Designing a minibinder against a 4-vinyl reductase domain protein

The target was a 4-vinyl reductase (4VR) domain-containing protein from the TACK group of archaea, possibly a single domain of it. Its binding site spanned helices, strands and loops, mixing hydrophobic and charged side chains with exposed backbone.

The target sequence was: MSERGSGINKDWVNAVLYDLLKVVYDGFGGASKFRCCIVGRGLLKDLVEKLNLDFSNLAIPEAAKRVLEALKAIGVIGGGDVALSDVVLDLRIHDCVHLPVQKRVKESKMPSFVCLCANLCLGLIEERFGLDTELIEINQEGGTCHIRAMLFKWD

The starting 67-residue minibinder was: QSKYEKLMKRMKEVEKSGGKGLTKDDVEEIQNAFADVALNEPLSKKERNDLGQTYKRVRNVVLKKFQ

Predicted starting complex, target first:
């Protein structure tokens, strides 16, 4: 139980998340990325319901941006930007609550293989736009996570 | 032989063999090569689509092999 007043103990939650990532990576190595591409996608339904989100008549970048705006509204991120150039989706996510986990992953020389915010955006794109997605990379610069993914038509 | 061609050849061999002899380190090498090619090589629209489709099939092989 947290001894730190009335807020959620983010340090504890992030430490548990890091430990889980370490266990997954130790077990699956490079396959971890492929295993974890769906992590958090169940939360999309909850987010849509809680905030009554509507994606009708939106293009792909605008729909992904709406997911990021919803995550900002509930305090998960400080903000985000979306770009789509041809088939590469570019997400820039500022001040994510899990940024310390990504930094620890990098410091331990483990590849970064999951971003929950990105997985929500990619899950939305697959469900509503009939595309497949593949995560290309997750990087960090200061307080920003930079995620790139490829979008392509289902065969 | 370009990076794209080398990666495509490697991935098609993985697909054809069903991942025979593929290690978890090999998977990571393929993932790193994919990132490099997808982001840094001047690919046509067809090449980018073929890259993505082939990578997805390799992902399926990897998921089956490393259950």
């Amino acid at each position: 139980m947290s001894e730190r007043g009335s807020g959620i103990n983010k340090d504890w939650v992030n430490a548990v998340l890091y430990d889980l990532l370490k266990v997954v990576y130790d077990g699956f190595g490079g396959a971890s990325k492929f295993r974890c591409c769906i992590v958090g996608r169940g939360l999309l339904k909850d987010l849509v319901e809680k905030l009554n989100l509507d994606f009708s008549n939106l293009a792909i970048p605008e729909a992904a941006k709406r997911v990021l705006e919803a995550l900002k509204a509930i305090g998960v991120i400080g903000g985000g930007d979306v770009a789509l150039s041809d088939v590469v989706l570019d997400l820039r996510i500022h001040d994510c609550v899990h940024l310390p986990v990504q930094k620890r992953v990098k410091e331990s020389k483990m590849p970064s293989f999951v971003c929950l915010c990105a997985n929500l955006c990619l899950g939305l794109i697959e469900e509503r736009f009939g595309l497949d997605t593949e995560l290309i990379e997750i990087n960090q610069e200061g307080g920003t996570c930079h995620i790139r993914a490829m979008l392509f038509k289902w065969d | 032989q370009s990076k794209y061609e080398k990666l495509m050849k490697r991935m098609k061999e993985v697909e054809k063999s069903g991942g025979k002899g593929l290690t978890k380190d090999d998977v990571e090498e393929i993932q790193n090569a994919f990132a490099d090619v997808a982001l840094n090589e001047p690919l046509s629209k067809k090449e980018r689509n073929d890259l993505g489709q082939t990578y997805k099939r390799v992902r399926n092989v990897v998921l089956k092999k490393f259950q």

Every structure and binding outcome here was computed, and nothing was measured. Each trial made one or more swaps in the best binder so far, called the template, and was compared with it.

Trial 1 made the swap Q31->Y in the binder's second helix, where glutamine hydrogen-bonded to the backbone of target G30 and touched target K33 and F34. The variant was predicted to perform worse than the template. Tyrosine bonded instead to the target backbone at L135 and I136, apparently a poor exchange for the G30 bond.

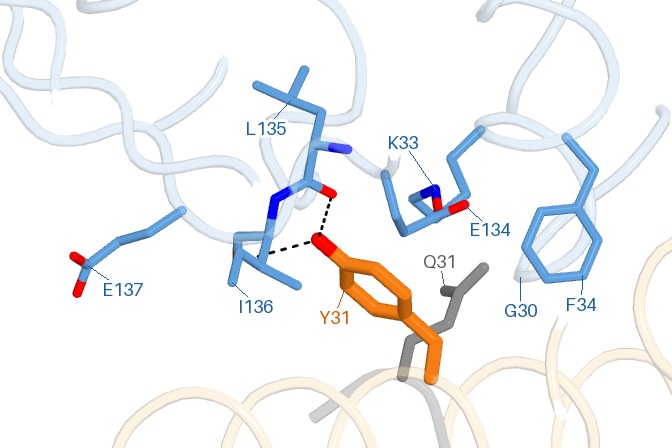
Q31->Y is shown with the old side chain gray, the new one orange, and target residues including G30, K33 and I136 blue. These views use one predicted model apiece and draw its polar contacts as dashes; the text goes by what most predictions agree on, which may be fewer bonds.

Trial 2 tested R59->K in the third helix, where arginine lay against target F34 and formed a salt bridge with target E134. The variant was predicted to outbind the template and replaced it. Lysine kept both interactions, while binder A38 and L51 reached target I136 and M150, respectively. Its smaller charged group may have let the helices settle closer.

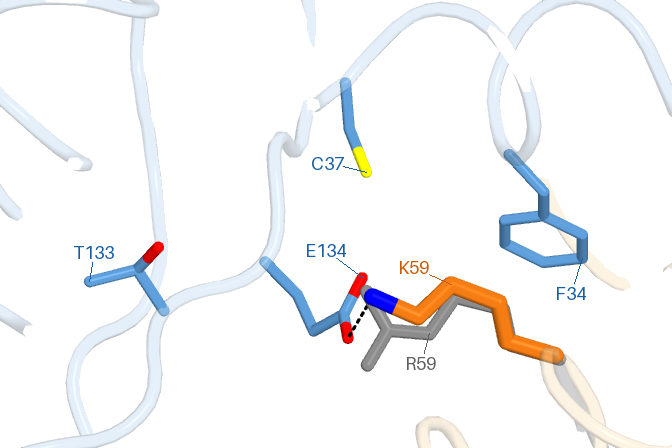
R59->K is shown with target F34 and E134.

Trial 3 combined A38->V, beside target I136, with R48->A, where arginine touched target V87 and paired with target D86. The modelled complex became more stable, and both swaps were carried forward. Valine reached target M150 as well as I136, alanine retained the V87 contact, and binder K45 took over the salt bridge. Fuller hydrophobic packing plausibly helped, although neither swap was tested alone.

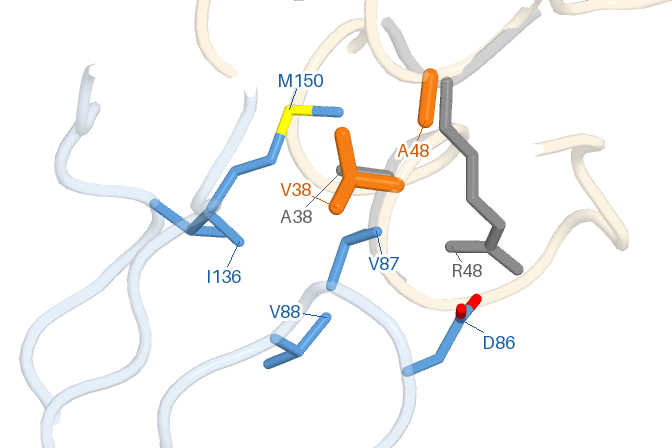
R48->A and A38->V appear with target D86, V87, I136 and M150.

Trial 4 introduced A35->L, L39->F and L43->H. Binder A35 and L43 only grazed target I136 and D86, respectively, while L39 rested on target V88, I136 and R148. The swaps greatly decreased predicted affinity. Both enlarged hydrophobic residues reached target E137, and histidine skimmed target V87. Crowding was possible, but the contacts did not explain so large a loss.

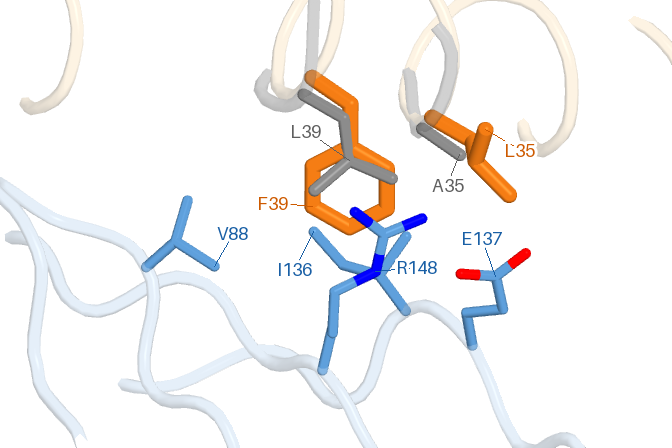
L39->F and A35->L appear with target V88, I136, E137 and R148.

Trial 5 paired F34->K with K59->L. The binder's phenylalanine had touched target E134 and M150, and its lysine target F34 and E134. Computed affinity declined relative to the template. The salt bridge to E134 moved to the new K34, which lost M150 and sat near target K33. Charge repulsion and poorer hydrophobic packing may both have contributed.

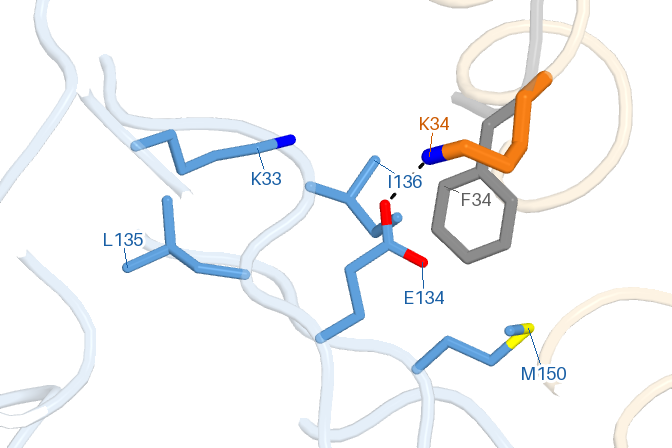
F34->K is shown with target K33, E134 and M150.

Trial 6 made Q31->M, A35->V and K59->L, replacing residues that respectively bonded to target G30, brushed target I136 and paired with target E134. The modelled interface was far less stable. Methionine and valine packed against G30 and I136, but the hydrogen bond and salt bridge disappeared. Nonpolar contact seemingly could not compensate.

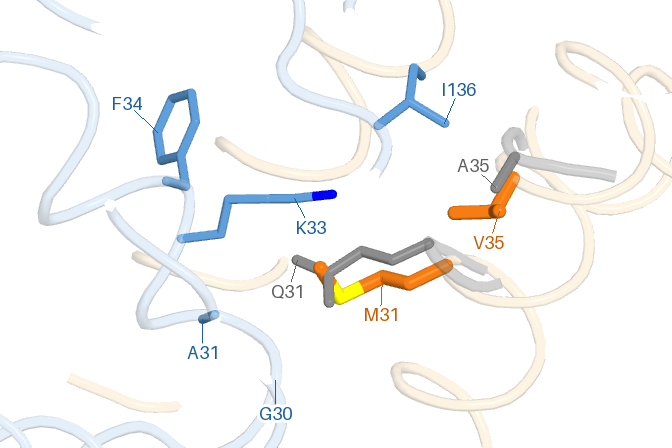
Q31->M and A35->V appear with target G30, K33 and I136.

Trial 7 returned to Q31->Y on the current template, whose glutamine still bonded to target G30. The variant performed worse than the template in the prediction. Tyrosine again favored the backbone of target I136, reinforcing the inference that the G30 bond mattered.

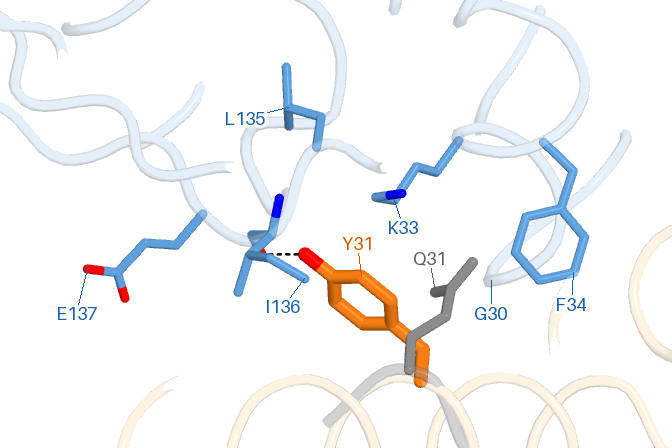
Q31->Y is shown with target G30, K33 and I136.

Trial 8 tested N49->Q, where asparagine bonded to the target backbone at K153 and W154. This binder was predicted to match the template, which was retained. Glutamine kept the K153 bond, and binder Q53 gained contacts nearby while K45 lost its salt bridge, changes that may have cancelled out.

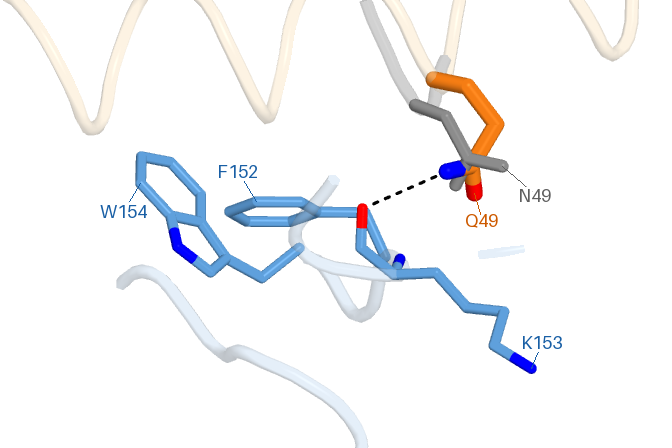
N49->Q is shown with target F152, K153 and W154.

Trial 9 coupled N49->Q, at the same backbone-binding position, with T54->Q, where threonine had no lasting target contact. The complex was predicted to be about as stable as before, so the template stayed. Binder Q49 again bonded to target K153, and Q54 remained unengaged, probably explaining its lack of effect.

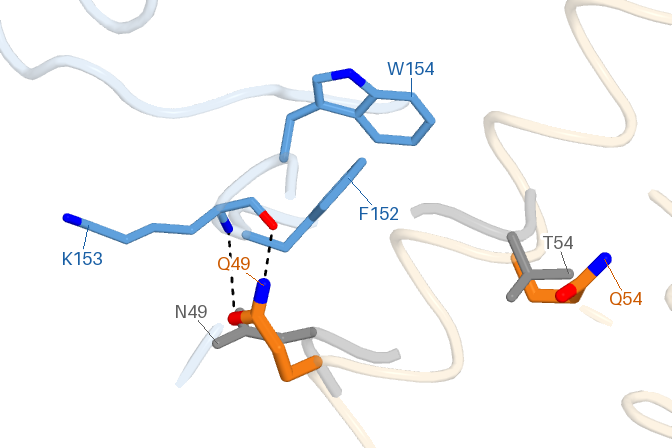
N49->Q and T54->Q appear with target F152, K153 and W154.

Trial 10 combined K45->H, G52->Y and Y55->I. Lysine had contacted target D86, V87 and W154, glycine had grazed target M150 and F152, and tyrosine had lain against target F34 and E134. These swaps sharply decreased predicted affinity. The new Y52 packed broadly and bonded to target D132, but H45 disengaged and I55 lost E134. Bulk in place of glycine may have displaced its neighbors, since binder A48 and N49 also lost contacts.

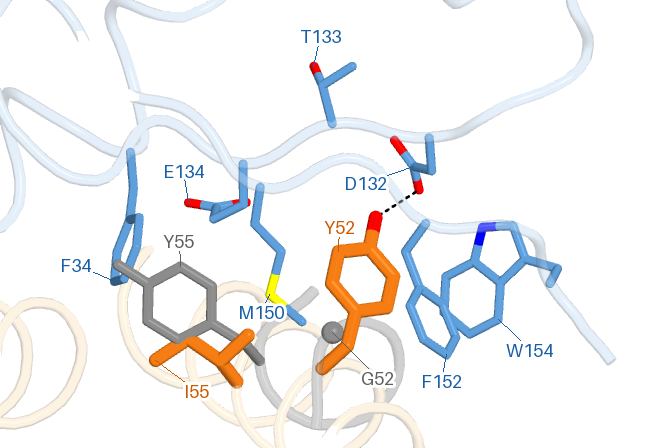
G52->Y and Y55->I appear with target F34, D132, E134 and F152.

Trial 11 made K59->I and L63->Y. Both old residues touched target F34, with lysine also engaging target E134 and leucine target R35. In silico, affinity fell far below that of the template. Tyrosine bonded to R35 but left F34, isoleucine could form no salt bridge, and distant binder K24 lost contacts, suggesting that the whole binder had shifted.

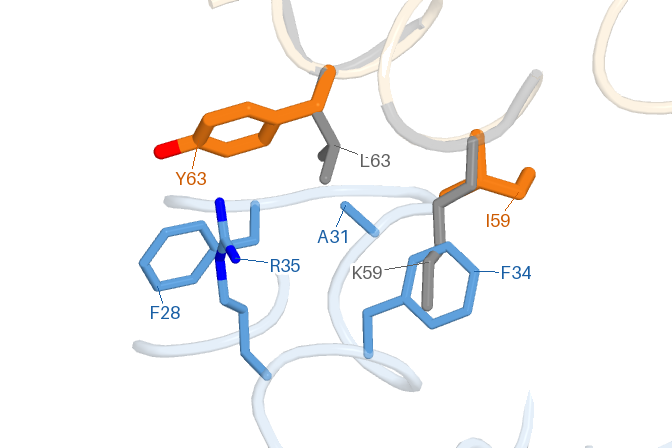
L63->Y and K59->I appear with target A31, F34 and R35, the old binder laid onto the new pose.

Trial 12 tested N60->L, where asparagine made no persistent target contact. The modelled interface was about as stable as before, and the template was kept. Leucine likewise stayed clear of the target, which probably made the position tolerant.

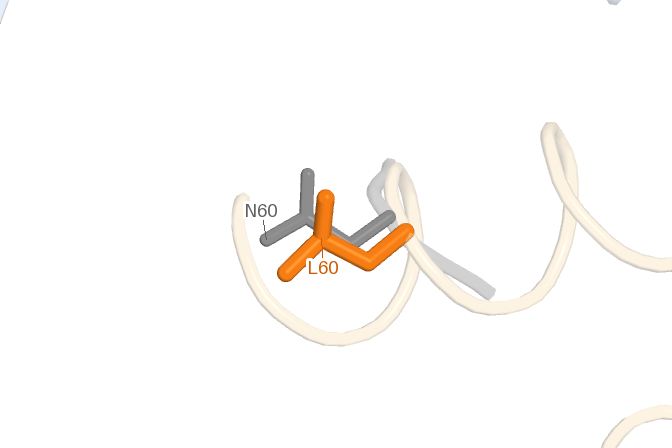
N60->L is shown with no target residue close enough to draw.

Trial 13 introduced K24->R, L39->P and A48->G. Lysine had bonded to the backbone of target G27, leucine had covered target V88, I136 and R148, and alanine had touched target V87. The variant was predicted to perform worse than the template. Arginine added a bond to the backbone of target D26, but proline kept only R148 and glycine lost V87. Reduced packing, along with the tendency of proline and glycine to weaken helices, offered a likely explanation.

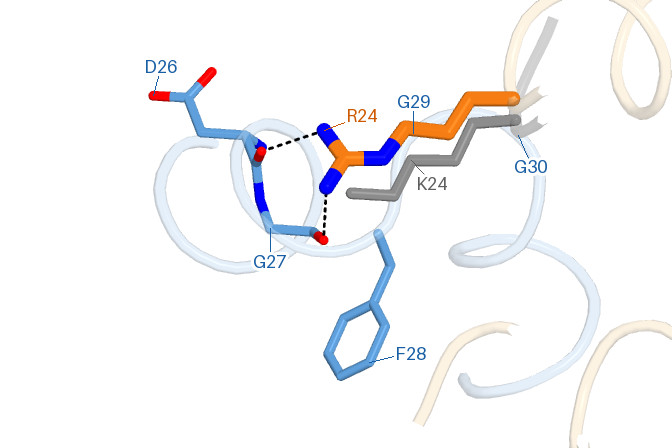
K24->R is shown with target D26, G27 and F28.

Trial 14 combined K24->L, Q31->N and Q53->N. Binder K24 had contacted target G27 through G29, Q31 had bonded to target G30, and Q53 had touched only target F152. The variant was predicted to outbind the template, and all three swaps were kept. Leucine rested on target F28, N31 preserved the G30 bond, and N53 bonded to the target backbone at K153 and D155 while touching W154. Binder Y55 also gained a bond to target K33. The shorter amides may have fitted the backbone better, although no swap was isolated.

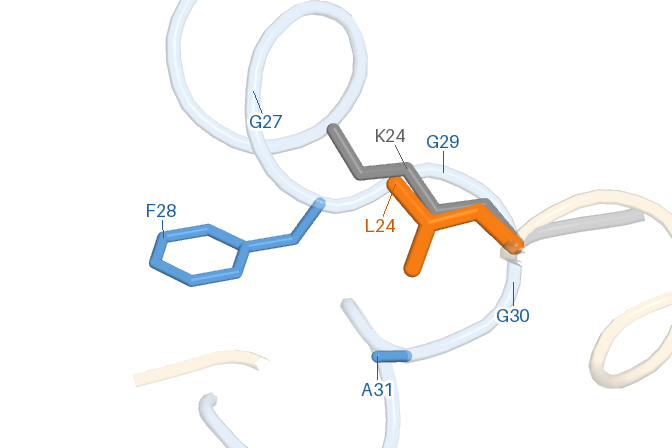
K24->L is shown with target G27, F28 and G29.

Trial 15 made L24->K, N53->Q and K64->E. Leucine had touched target F28, asparagine had held the target backbone at K153 and D155, and lysine had no steady partner. The complex was predicted to be less stable. Binder K24 still touched F28 and E64 stayed free, but Q53 lost its backbone bonds, making it the likeliest cause.

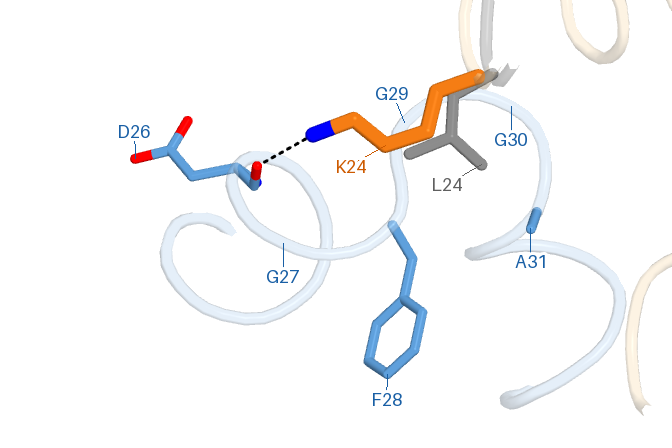
L24->K is shown with target G27, F28 and G29.

Trial 16 paired N31->E with K59->R, altering the binder's partners for target G30 and E134. The swaps decreased predicted affinity. Arginine kept the salt bridge, whereas glutamate touched target F34 and lost the G30 bond, perhaps because its charged side chain cannot donate a hydrogen bond. Given trial 2, arginine may also have contributed.

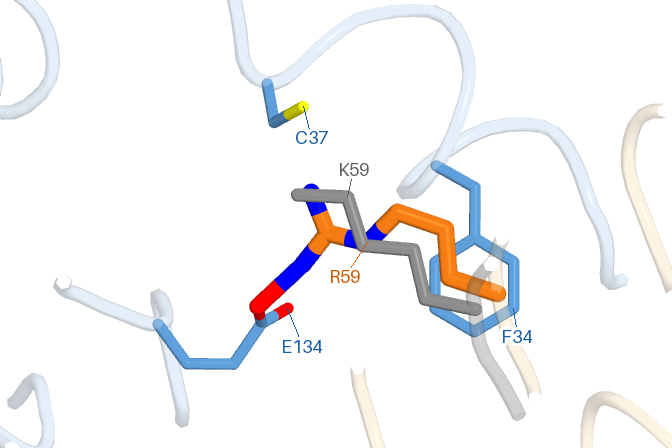
K59->R is shown with target F34, C37 and E134.

Trial 17 introduced A35->E, A48->L and K59->I, where the old residues respectively skimmed target I136, touched target V87 and paired with target E134. Computed affinity declined steeply relative to the template. Leucine reached target M150, but glutamate approached the like-charged target E137 and isoleucine gave up the salt bridge. Electrostatic costs probably outweighed any added packing.

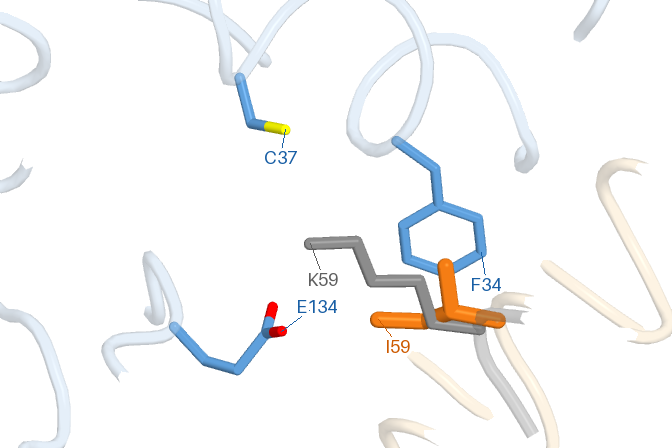
K59->I is shown with target F34, C37 and E134.

Trial 18 made N49->I, K59->H and L63->Q. Asparagine had bonded to the backbone of target K153, lysine had paired with target E134, and leucine had lain against target F34 and R35. The modelled interface was less stable. Isoleucine disengaged, histidine hydrogen-bonded to E134, and glutamine bonded to the backbone of target F34. Although binder K56 now paired with E134, that apparently did not offset the losses.

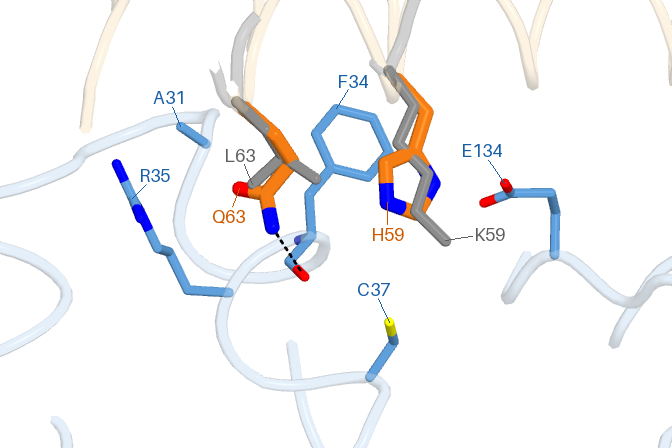
K59->H and L63->Q appear with target F34, R35 and E134.

The best design came from trial 14 and was predicted to bind far better than the start. It carried K24->L, Q31->N, A38->V, R48->A, Q53->N and R59->K.

Its sequence was: QSKYEKLMKRMKEVEKSGGKGLTLDDVEEINNAFADVVLNEPLSKKEANDLGNTYKRVKNVVLKKFQ

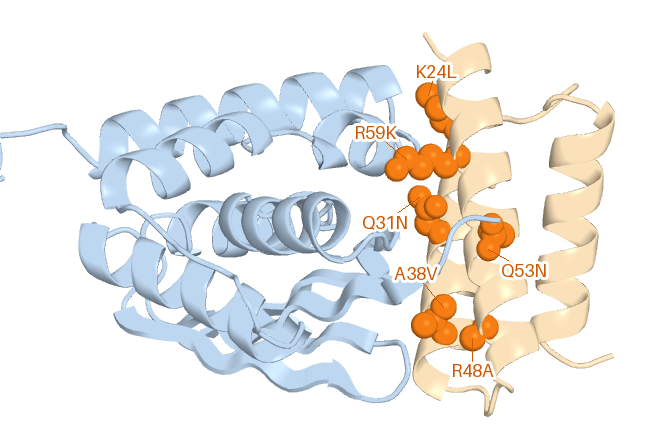
The final complex is shown with the target pale blue, the binder pale orange and side chains differing from the start as orange spheres.

Overall, the predictions favored a binder whose second and third helices combined compact hydrophobic packing with well-placed polar groups. Single swaps gave the firmest evidence: lysine was preferred to arginine at binder position 59, opposite target E134, and glutamine to tyrosine at 31. Asparagine at 31 also preserved the bond to target G30. Combined swaps suggested valine at 38 against target I136 and M150, alanine at 48 beside target V87, and asparagine at 53 along the target's terminal backbone, with leucine accommodated at 24. Binder F34, L39, Y55 and L63 supplied further packing, and K56 paired with target D132. Binder positions 54 and 60 tolerated the swaps tried, as did 49 when it remained an amide.

The predictions disfavored designs that removed the positive charge at binder position 59, enlarged A35 or G52, put phenylalanine or proline at 39, or placed like charges near target K33 or E137. Because those swaps always came with others, their individual costs remained uncertain.